The target is a MepB family protein from Leuconostoc mesenteroides: MAKKTPTKQGYFVVLWEKDDRGQNKPFDAYNSPELLVVCVIDNQQKGVFIFPKVLLVQQKILSSQQTQGKMAFRVYPDWVVELNKTAQRTQTWQKNYFVDLSTDQVDEDRFKRLLSKSNC

The starting nanobody, numbered sequentially along its chain, is: QVQLQESGGGLVQAGGSLRLSCTTSGLNFGLSLASWFRQAPGEEREFVGAIIPIFGRIDYADSVKGRFTISRDNAKNTFYLQMNSLKTEDTAVYYCAAGGMRGRVRVSPGFYWGQGTQVTVSS

Backbone model:
Amino acid sequence: MAKKTPTKQGYFVVLWEKDDRGQNKPFDAYNSPELLVVCVIDNQQKGVFIFPKVLLVQQKILSSQQTQGKMAFRVYPDWVVELNKTAQRTQTWQKNYFVDLSTDQVDEDRFKRLLSKSNC
Amino acid sequence: QVQLQESGGGLVQAGGSLRLSCTTSGLNFGLSLASWFRQAPGEEREFVGAIIPIFGRIDYADSVKGRFTISRDNAKNTFYLQMNSLKTEDTAVYYCAAGGMRGRVRVSPGFYWGQGTQVTVSS
Repeated sequence: MAKKTPTKQGYFVVLWEKDDRGQNKPFDAYNSPELLVVCVIDNQQKGVFIFPKVLLVQQKILSSQQTQGKMAFRVYPDWVVELNKTAQRTQTWQKNYFVDLSTDQVDEDRFKRLLSKSNC
Repeated sequence: QVQLQESGGGLVQAGGSLRLSCTTSGLNFGLSLASWFRQAPGEEREFVGAIIPIFGRIDYADSVKGRFTISRDNAKNTFYLQMNSLKTEDTAVYYCAAGGMRGRVRVSPGFYWGQGTQVTVSS
């Protein structure tokens, strides 16, 4: 579940695990599942991101043979507005993987499609 | 390590019922999105239904709505698929999948799949 911080827009998502020595490390692509699901709840606003593994590798969020992944990243649901340019670029690519569940107006085709495609 | 194990598949006559189980470990069961999928030979994997407990939401594919029910047992860390009024076109390998992130405490995030259980509906 993503966490909102007091001084920054969007929601902070922690993506780390303990290694053999008890130290934190980012998840890597080899051992990660095909989809990563992030739930966001902020009062009446709620939704889910459904990210394909290949996307998170491309965004250098998951570790790969070529790059070290991140310990955390931010997600920007459609309801987060007035973002700076960098955050807007991030929201733009994330938008295709977000399903807003705040109301009865749900993009069910996207929801079902994202959940049903593990290797897309 | 996250593990999912389906059970309860088998052979059943059309019009019959069957209950599938998906036992999980390594997940925050209360925060996990869980879903059932199925795949017939030569077909793409088809969405059957999903439960998102944190939102109080359960969704079903139109082809199974009214016949299939998803439920959960928190004490057993288990999701269920109750299948009633089965049809020959329900014949498939059924997969459970689950994922989500736990609050501030890290358990392997992601959407993990079981190995599948065969359901065969005879006419």

Every structure and binding effect described here is a computational prediction, not a measurement.

Round 1 makes two swaps in the binder's CDR3, Pro109→Ile and Phe111→Leu. Pro109 rests against target Leu15, Phe27 and Leu36, while Phe111 contacts target Leu35, Val37 and Leu115 and hydrogen-bonds to Leu35, backbone to backbone. The pair is predicted to be neutral, so the starting design remains the parent, the best design so far. In a shifted pose, Ile109 only grazes Leu36 and Leu111 keeps just its Leu35 interactions. New contacts from binder Phe47 and Asp59 may compensate.

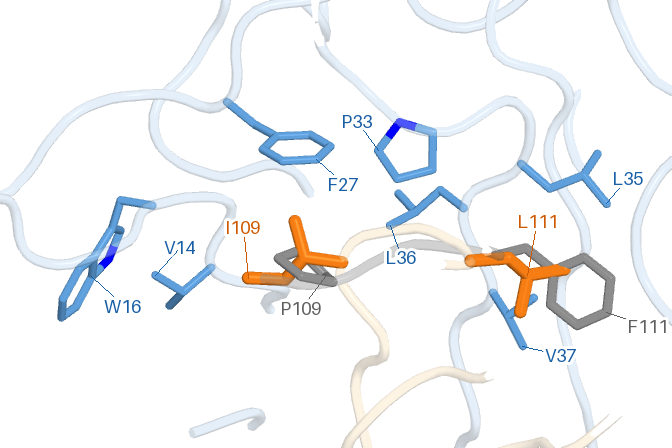
Pro109→Ile and Phe111→Leu near target Phe27, Leu35, Leu36 and Val37, with old side chains gray, new ones orange and target residues blue. Dashes in these pictures mark polar contacts in a single prediction; the description keeps to bonds found in a majority of the models.

Round 2 combines Gly99→Phe with Phe111→Trp, both in CDR3. Gly99 has no consistent target contact, and binder Phe111 lies on target Leu35, Val37 and Leu115. Predicted affinity decreases, and the parent stays. The variant cannot be placed reliably on the target. Both swaps add bulk, so crowding is plausible, but either could be responsible.

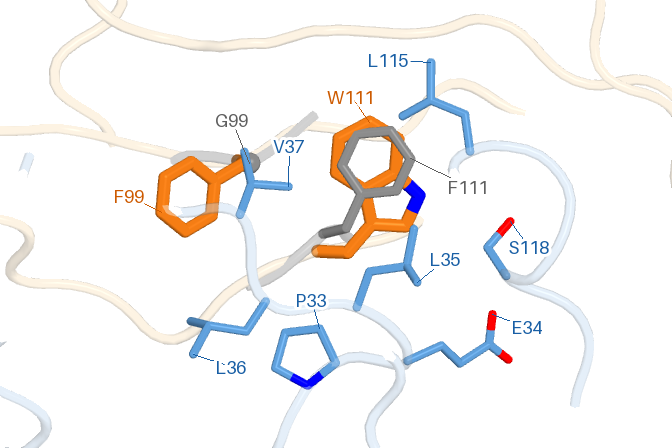
Gly99→Phe and Phe111→Trp with target Leu35, Val37 and Leu115.

Round 3 tries Asp59→Leu in CDR2 and Arg106→Asn in CDR3. Asp59 sits near the equally negative target Glu108, while Arg106 has no regular partner. This is predicted to be beneficial and becomes the parent. Leu59 leans on target Glu108 and Phe111, and Asn106 reaches target Trp16, though binder Arg57 leaves target Leu101. Relieving the repulsion could help, as could the new packing, but the two swaps cannot be separated.

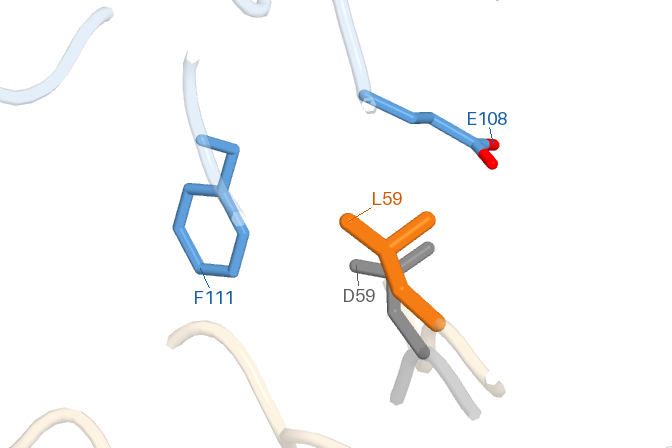
Asp59→Leu beside target Glu108 and Phe111.

In round 4, the CDR3 swaps are Gly99→Asp and Tyr112→His. Gly99 is still without a partner, and Tyr112 lies against target Pro33. The combination is predicted to be deleterious and is dropped. No dependable pose emerges, so contacts cannot explain it. Both replacements of Gly99 have fared poorly, which might reflect a need for glycine in the loop, although each came with a second swap.

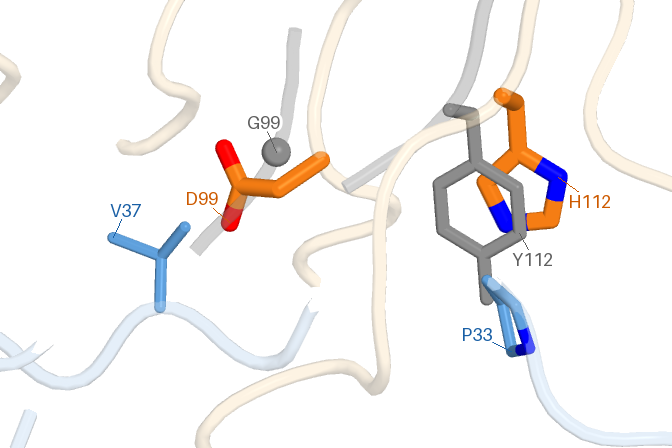
Gly99→Asp and Tyr112→His with target Pro33 and Val37.

Round 5 tests Asn106→Tyr alone, replacing the CDR3 residue that touches target Trp16. Predicted affinity is essentially unchanged, and Asn106 stays. The pose moves, leaving the tyrosine brushing target Val38 and Cys39. The larger ring apparently finds no snug site to reward it.

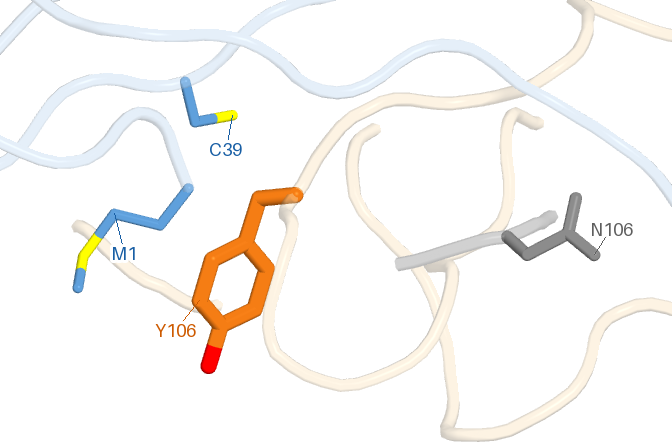
Asn106→Tyr near target Met1 and Cys39, with the old binder overlaid on the new pose.

Round 6 pairs Leu33→Trp in CDR1 with Arg104→Tyr in CDR3. Leu33 nestles against target Val37, Phe111 and Leu115, whereas Arg104 only skims target Phe12 and Val14. Predicted affinity decreases, so neither is kept. The model settles on no clear binding mode. Tryptophan may be too big for a hydrophobic spot that leucine already fills, though Tyr104 could also contribute.

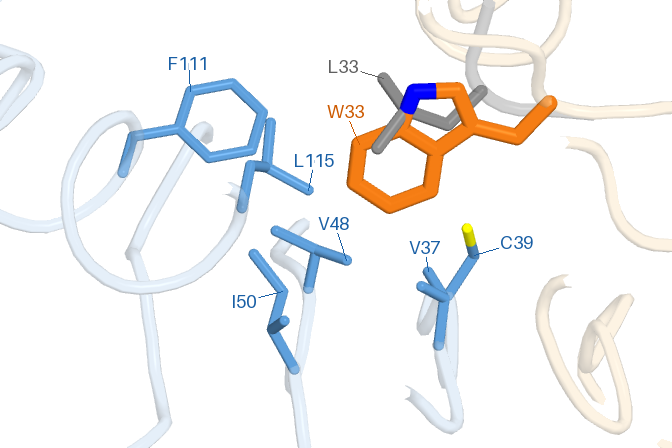
Leu33→Trp among target Val37, Phe111 and Leu115.

Round 7 is Pro53→Val, at a CDR2 position with no stable target contact in this parent. The swap is predicted to be neutral, and proline is retained. Valine finds no partner either, and the loop seems able to do without proline's rigidity here.

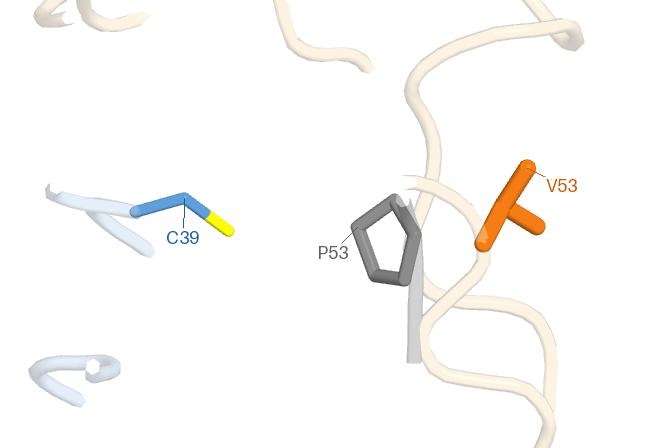
Pro53→Val with target Cys39.

Round 8 brings Ile54→Val in CDR2 together with Pro109→Ile in CDR3. Ile54 touches target Ile41, and Pro109 lies on target Leu15, Phe27 and Leu36. Predicted affinity increases, making this the new parent.

The binder repositions, with Val54 against target Lys46 and Ile109 against the strand residues Val13, Leu36 and Val38. Binder Asn106 and Ser108 gain backbone hydrogen bonds to target Ile41 and Cys39, while binder Phe111 loses its bond to Leu35. CDR3 appears to line up along a target strand, an arrangement that suits β-branched isoleucine. Still, Ile109 was part of a neutral pair in round 1, so its effect may depend on the accompanying swap.

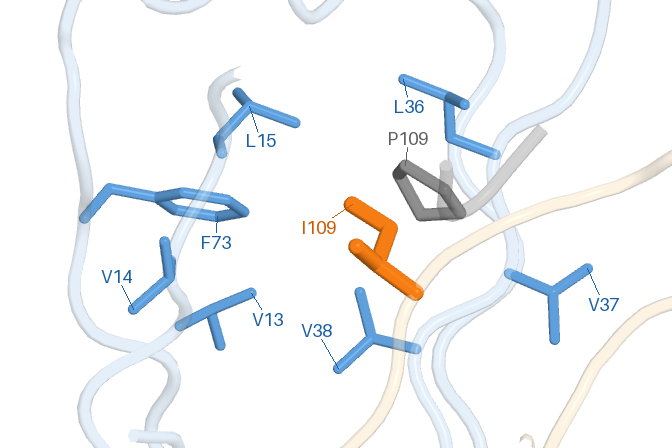
Pro109→Ile beside target Val13, Leu15, Leu36 and Val38.

Round 9 swaps Leu31→Phe in CDR1 and Phe111→Thr in CDR3. Leu31 makes glancing contact with target Ile41, and binder Phe111 covers target Leu35 and Val37. The pair is predicted to be strongly deleterious and is discarded. With no trustworthy pose, the cause is uncertain, but small, polar threonine would cover that hydrophobic surface less well than phenylalanine or leucine.

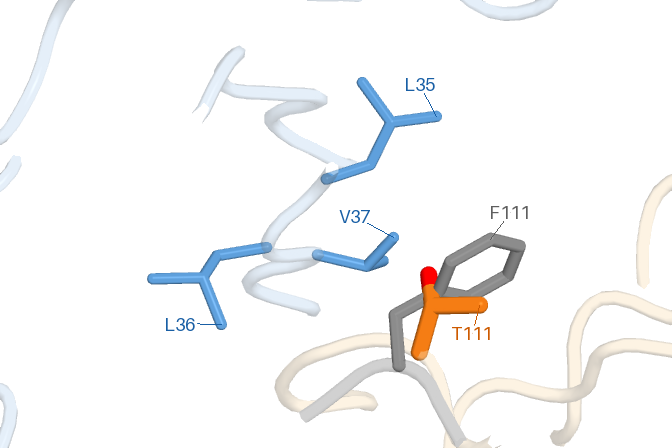
Phe111→Thr near target Leu35, Leu36 and Val37, with the variant overlaid on the earlier design's pose.

Round 10 makes one swap in CDR2, Phe55→Val. In this parent, the ring lies across target Leu101, Thr103, Asp104 and Val106. The change is predicted to be beneficial and is carried forward.

Val55 itself hardly reaches Leu101. Elsewhere, binder Pro53 meets target Val48, Ile109 trades target Val13 for Phe27, and binder Phe111 regains its backbone bond to Leu35, while the backbone bonds from Asn106 and Ser108 disappear. Since this swap stands alone, the gain belongs to it. The smaller side chain probably lets the surrounding binder settle more comfortably.

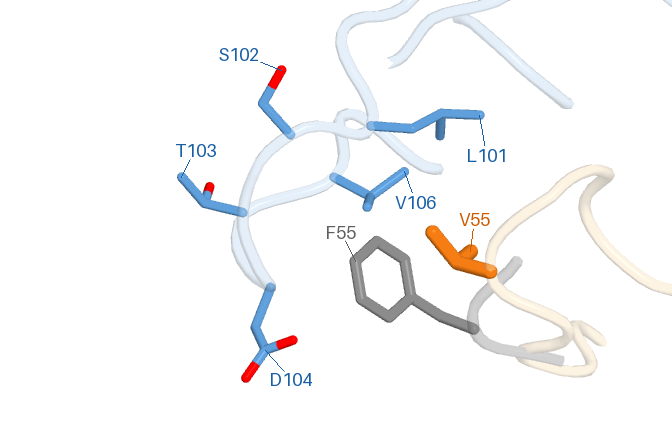
Phe55→Val next to target Leu101, Thr103, Asp104 and Val106.

Round 11 stays in CDR2 with Arg57→Leu and Leu59→Phe. Arg57 now forms a salt bridge with target Glu108 and a hydrogen bond to the backbone of target Asp104. Leu59 rests on target Glu108 and Lys112. Predicted affinity decreases, leaving the parent in place.

In an altered pose, Leu57 touches target Leu101 and Phe59 meets target Val106, Glu108 and Phe111, while binder Pro53 loses its packing. The added hydrophobic contact seemingly fails to make up for arginine's polar interactions, though Phe59 may also disturb the fit.

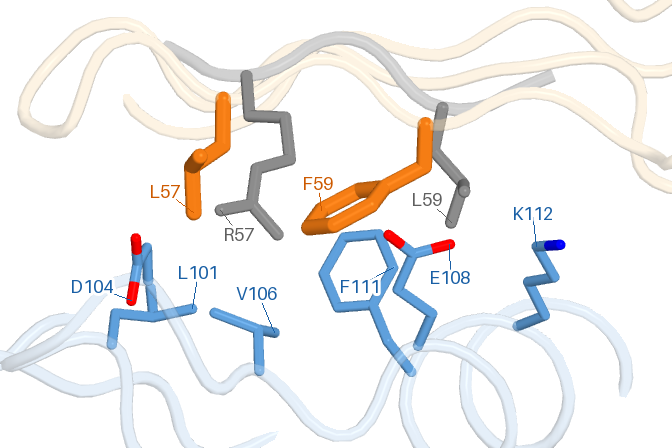
Arg57→Leu and Leu59→Phe with target Leu101, Asp104, Glu108 and Phe111.

Round 12 tries Arg57→Gly in CDR2 with Phe111→Asn in CDR3. Arg57 holds target Asp104 and Glu108, while binder Phe111 bonds to the backbone of target Leu35 and sits against Leu35, Val37 and Leu115. Predicted affinity decreases sharply, and the variant is set aside. Its placement is unresolved, but glycine cannot make the salt bridge and asparagine poorly matches a greasy patch, so both could hurt.

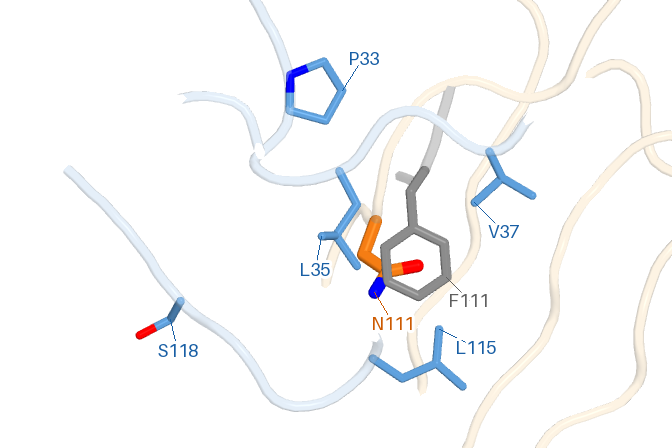
Phe111→Asn beside target Leu35, Val37 and Leu115.

Round 13 tests Ile52→Phe by itself, where the CDR2 isoleucine contacts target Leu101 and Phe111. The swap is predicted to be highly deleterious, so Ile52 stays. The ring keeps both partners and adds target Val106, and new contacts appear elsewhere, but binder Pro53 leaves target Phe111 and binder Met101 leaves target Cys39. The contacts alone do not explain so large a drop. Perhaps the ring wedges its neighbors out of position.

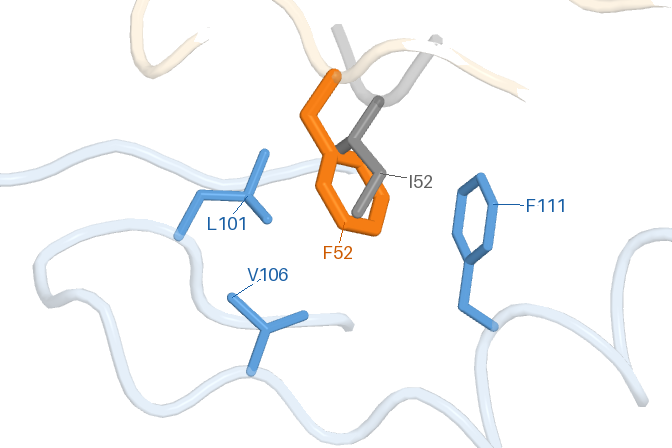
Ile52→Phe among target Leu101, Val106 and Phe111.

Round 14 restores two starting CDR2 residues through Val55→Phe and Leu59→Asp. Val55 is just within reach of target Leu101, and Leu59 lies along target Glu108 and Lys112. A large decrease in predicted affinity follows, and the parent is unchanged.

Phe55 contacts target Ile41, Lys46, Gly47 and Leu101, while Asp59 touches target Phe111 and sits near negative Glu108. Binder Leu33, Ile52 and Pro53 each lose packing. This fits the preference for a smaller residue at 55 in round 10, although the aspartate's share is unknown.

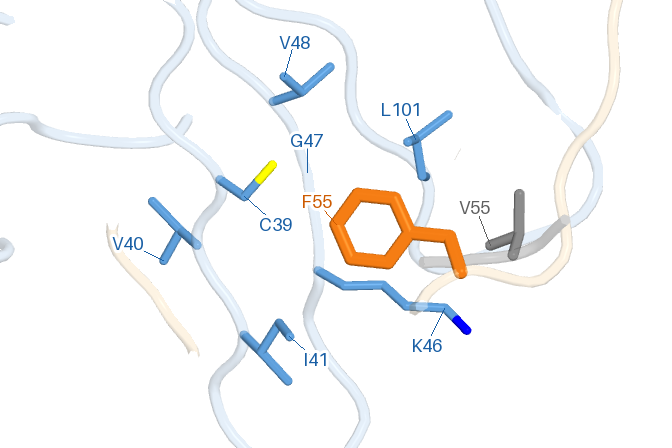
Val55→Phe with target Ile41, Lys46, Gly47 and Leu101.

Round 15 introduces Pro53→Glu in CDR2 and Gly110→Lys in CDR3. Pro53 now lies against target Cys39, Val48 and Phe111, and Gly110 skirts target Pro33, Leu35, Leu36 and Val37. Together they are predicted to be very deleterious, and neither is adopted.

Lys110 forms a salt bridge with target Glu17 and touches Phe27 and Pro33, but Glu53 has no lasting contact. A charge probably suits proline's largely nonpolar site poorly, and lysine may interfere with the close approach that glycine allows.

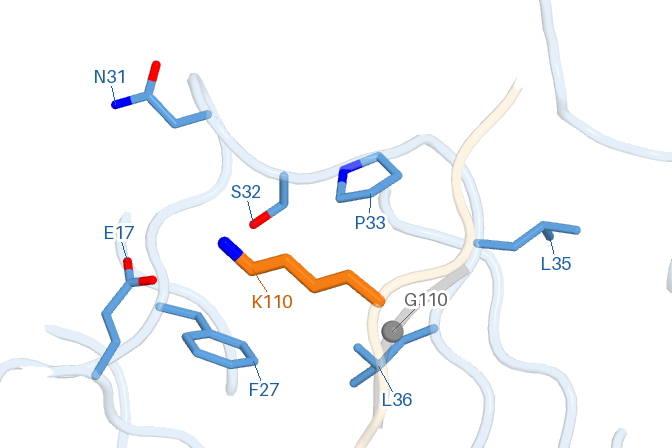
Gly110→Lys near target Glu17, Phe27 and Pro33.

Round 16 combines Leu59→Asp in CDR2 with Gly103→Arg in CDR3. Leu59 contacts target Glu108 and Lys112, while Gly103 has no consistent partner. Predicted affinity increases, and this design takes over as the parent.

The pose shifts, and Asp59 lies against target Glu108, Phe111 and Lys112, whose positive charge may offset the repulsion from Glu108. Binder Ala50 gains contact with target Phe111, and Ile52 moves from target Leu101 to Val106. Arg103 makes no steady contact, so any effect it has is probably indirect, perhaps through loop shape. Set beside rounds 3 and 14, this suggests that position 59 depends on context.

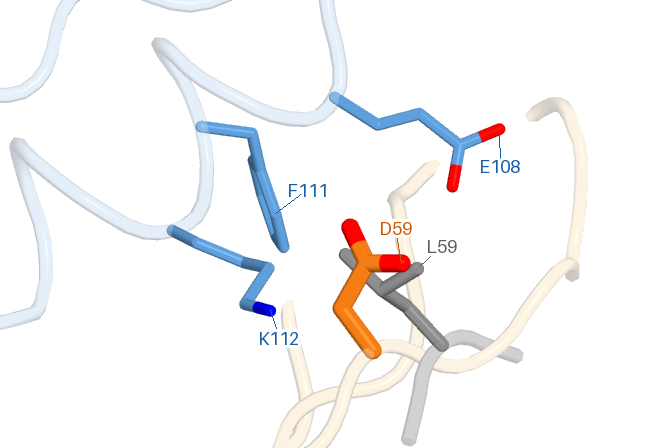
Leu59→Asp beside target Glu108, Phe111 and Lys112.

Round 17 makes Ser32→Ala in CDR1 and Ser108→Val in CDR3. Binder Ser32 has no regular target contact, while Ser108 again shares a backbone hydrogen bond with target Cys39. Predicted affinity decreases steeply, so both serines remain.

Ala32 finds no partner. Val108 lies against target Leu15 and Phe27 without the Cys39 bond. Binder Asn106 loses its bond to target Ile41, Val107 leaves target Tyr11, and the salt bridge between binder Asp62 and target Lys112 goes too. Valine may draw CDR3 off the strand, though Ala32 cannot be ruled out.

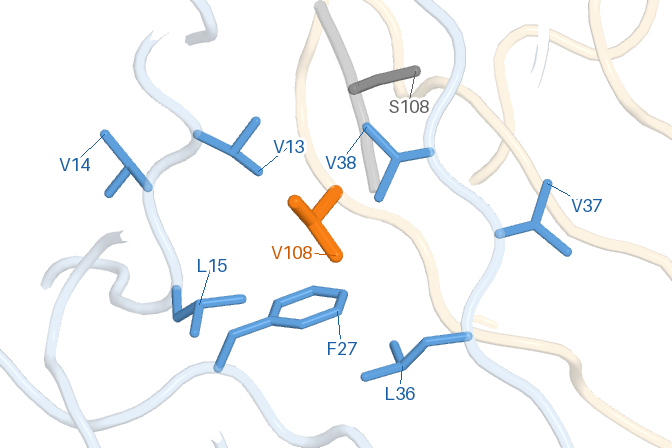
Ser108→Val with target Leu15, Phe27, Leu36 and Val38.

Round 18 pairs Ile52→Val in CDR2 with Gly110→Ala in CDR3. Ile52 touches target Val106, Glu108 and Phe111, and Gly110 makes a backbone hydrogen bond with target Val37. These swaps are predicted to be severely deleterious, and the parent stands. No convincing pose is found. Valine could leave a gap, or alanine's methyl group could obstruct the backbone pairing.

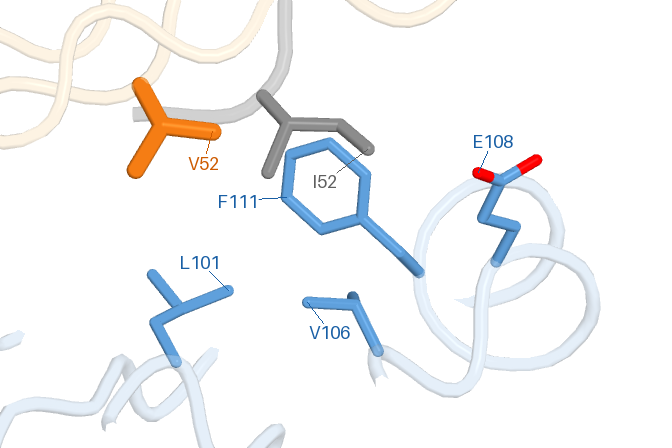
Ile52→Val among target Leu101, Val106, Glu108 and Phe111.

The best design overall comes from round 16, with a confidently modelled interface and much higher predicted affinity than the start. It carries Ile54→Val, Phe55→Val, Gly103→Arg, Arg106→Asn and Pro109→Ile, with position 59 back at aspartate: QVQLQESGGGLVQAGGSLRLSCTTSGLNFGLSLASWFRQAPGEEREFVGAIIPVVGRIDYADSVKGRFTISRDNAKNTFYLQMNSLKTEDTAVYYCAAGGMRRRVNVSIGFYWGQGTQVTVSS

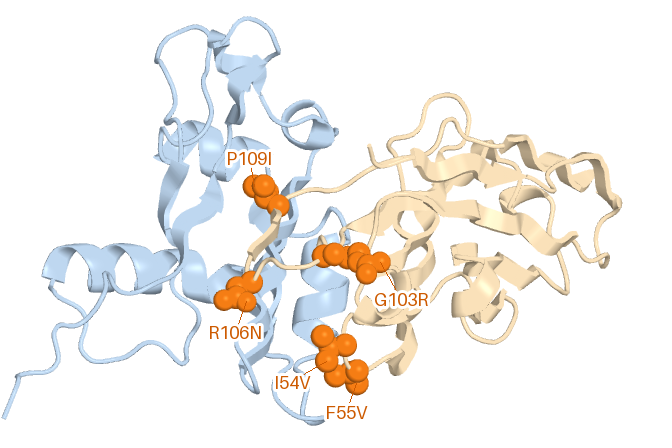
The final complex, with the target pale blue, the binder pale orange and side chains that differ from the start as orange spheres.

For this target, the predictions favor a CDR3 that runs along a strand, with the backbones of binder Asn106, Ser108 and Gly110 bonded to target Ile41, Cys39 and Val37. Small residues at 108 and 110 seem to suit that pairing. Hydrophobic side chains flank it, with binder Val107 on target Tyr11 and Val40, Ile109 on Val13, Phe27, Leu36 and Val38, and Phe111 on Leu35 and Val37. Leucine at 111 was tolerated in one pair.

Around target Leu101, Val106, Phe111 and Leu115, the predictions favor modestly sized nonpolar residues, namely binder Leu33, Ile52, Pro53, Val54 and Val55, supported by framework Phe47. At the polar margin, binder Arg57 pairs with target Glu108 and the Asp104 backbone, and Asp62 with target Lys112. Position 59 can be leucine or aspartate, depending on its surroundings.

The clearest things to avoid are phenylalanine at binder positions 52 and 55, each disfavored in a single swap despite extensive contact. Paired swaps argue more tentatively against replacing Arg57, Gly99, Ser108 or Gly110, placing a charge at 53, using tryptophan at 33 or 111, or making 111 small and polar.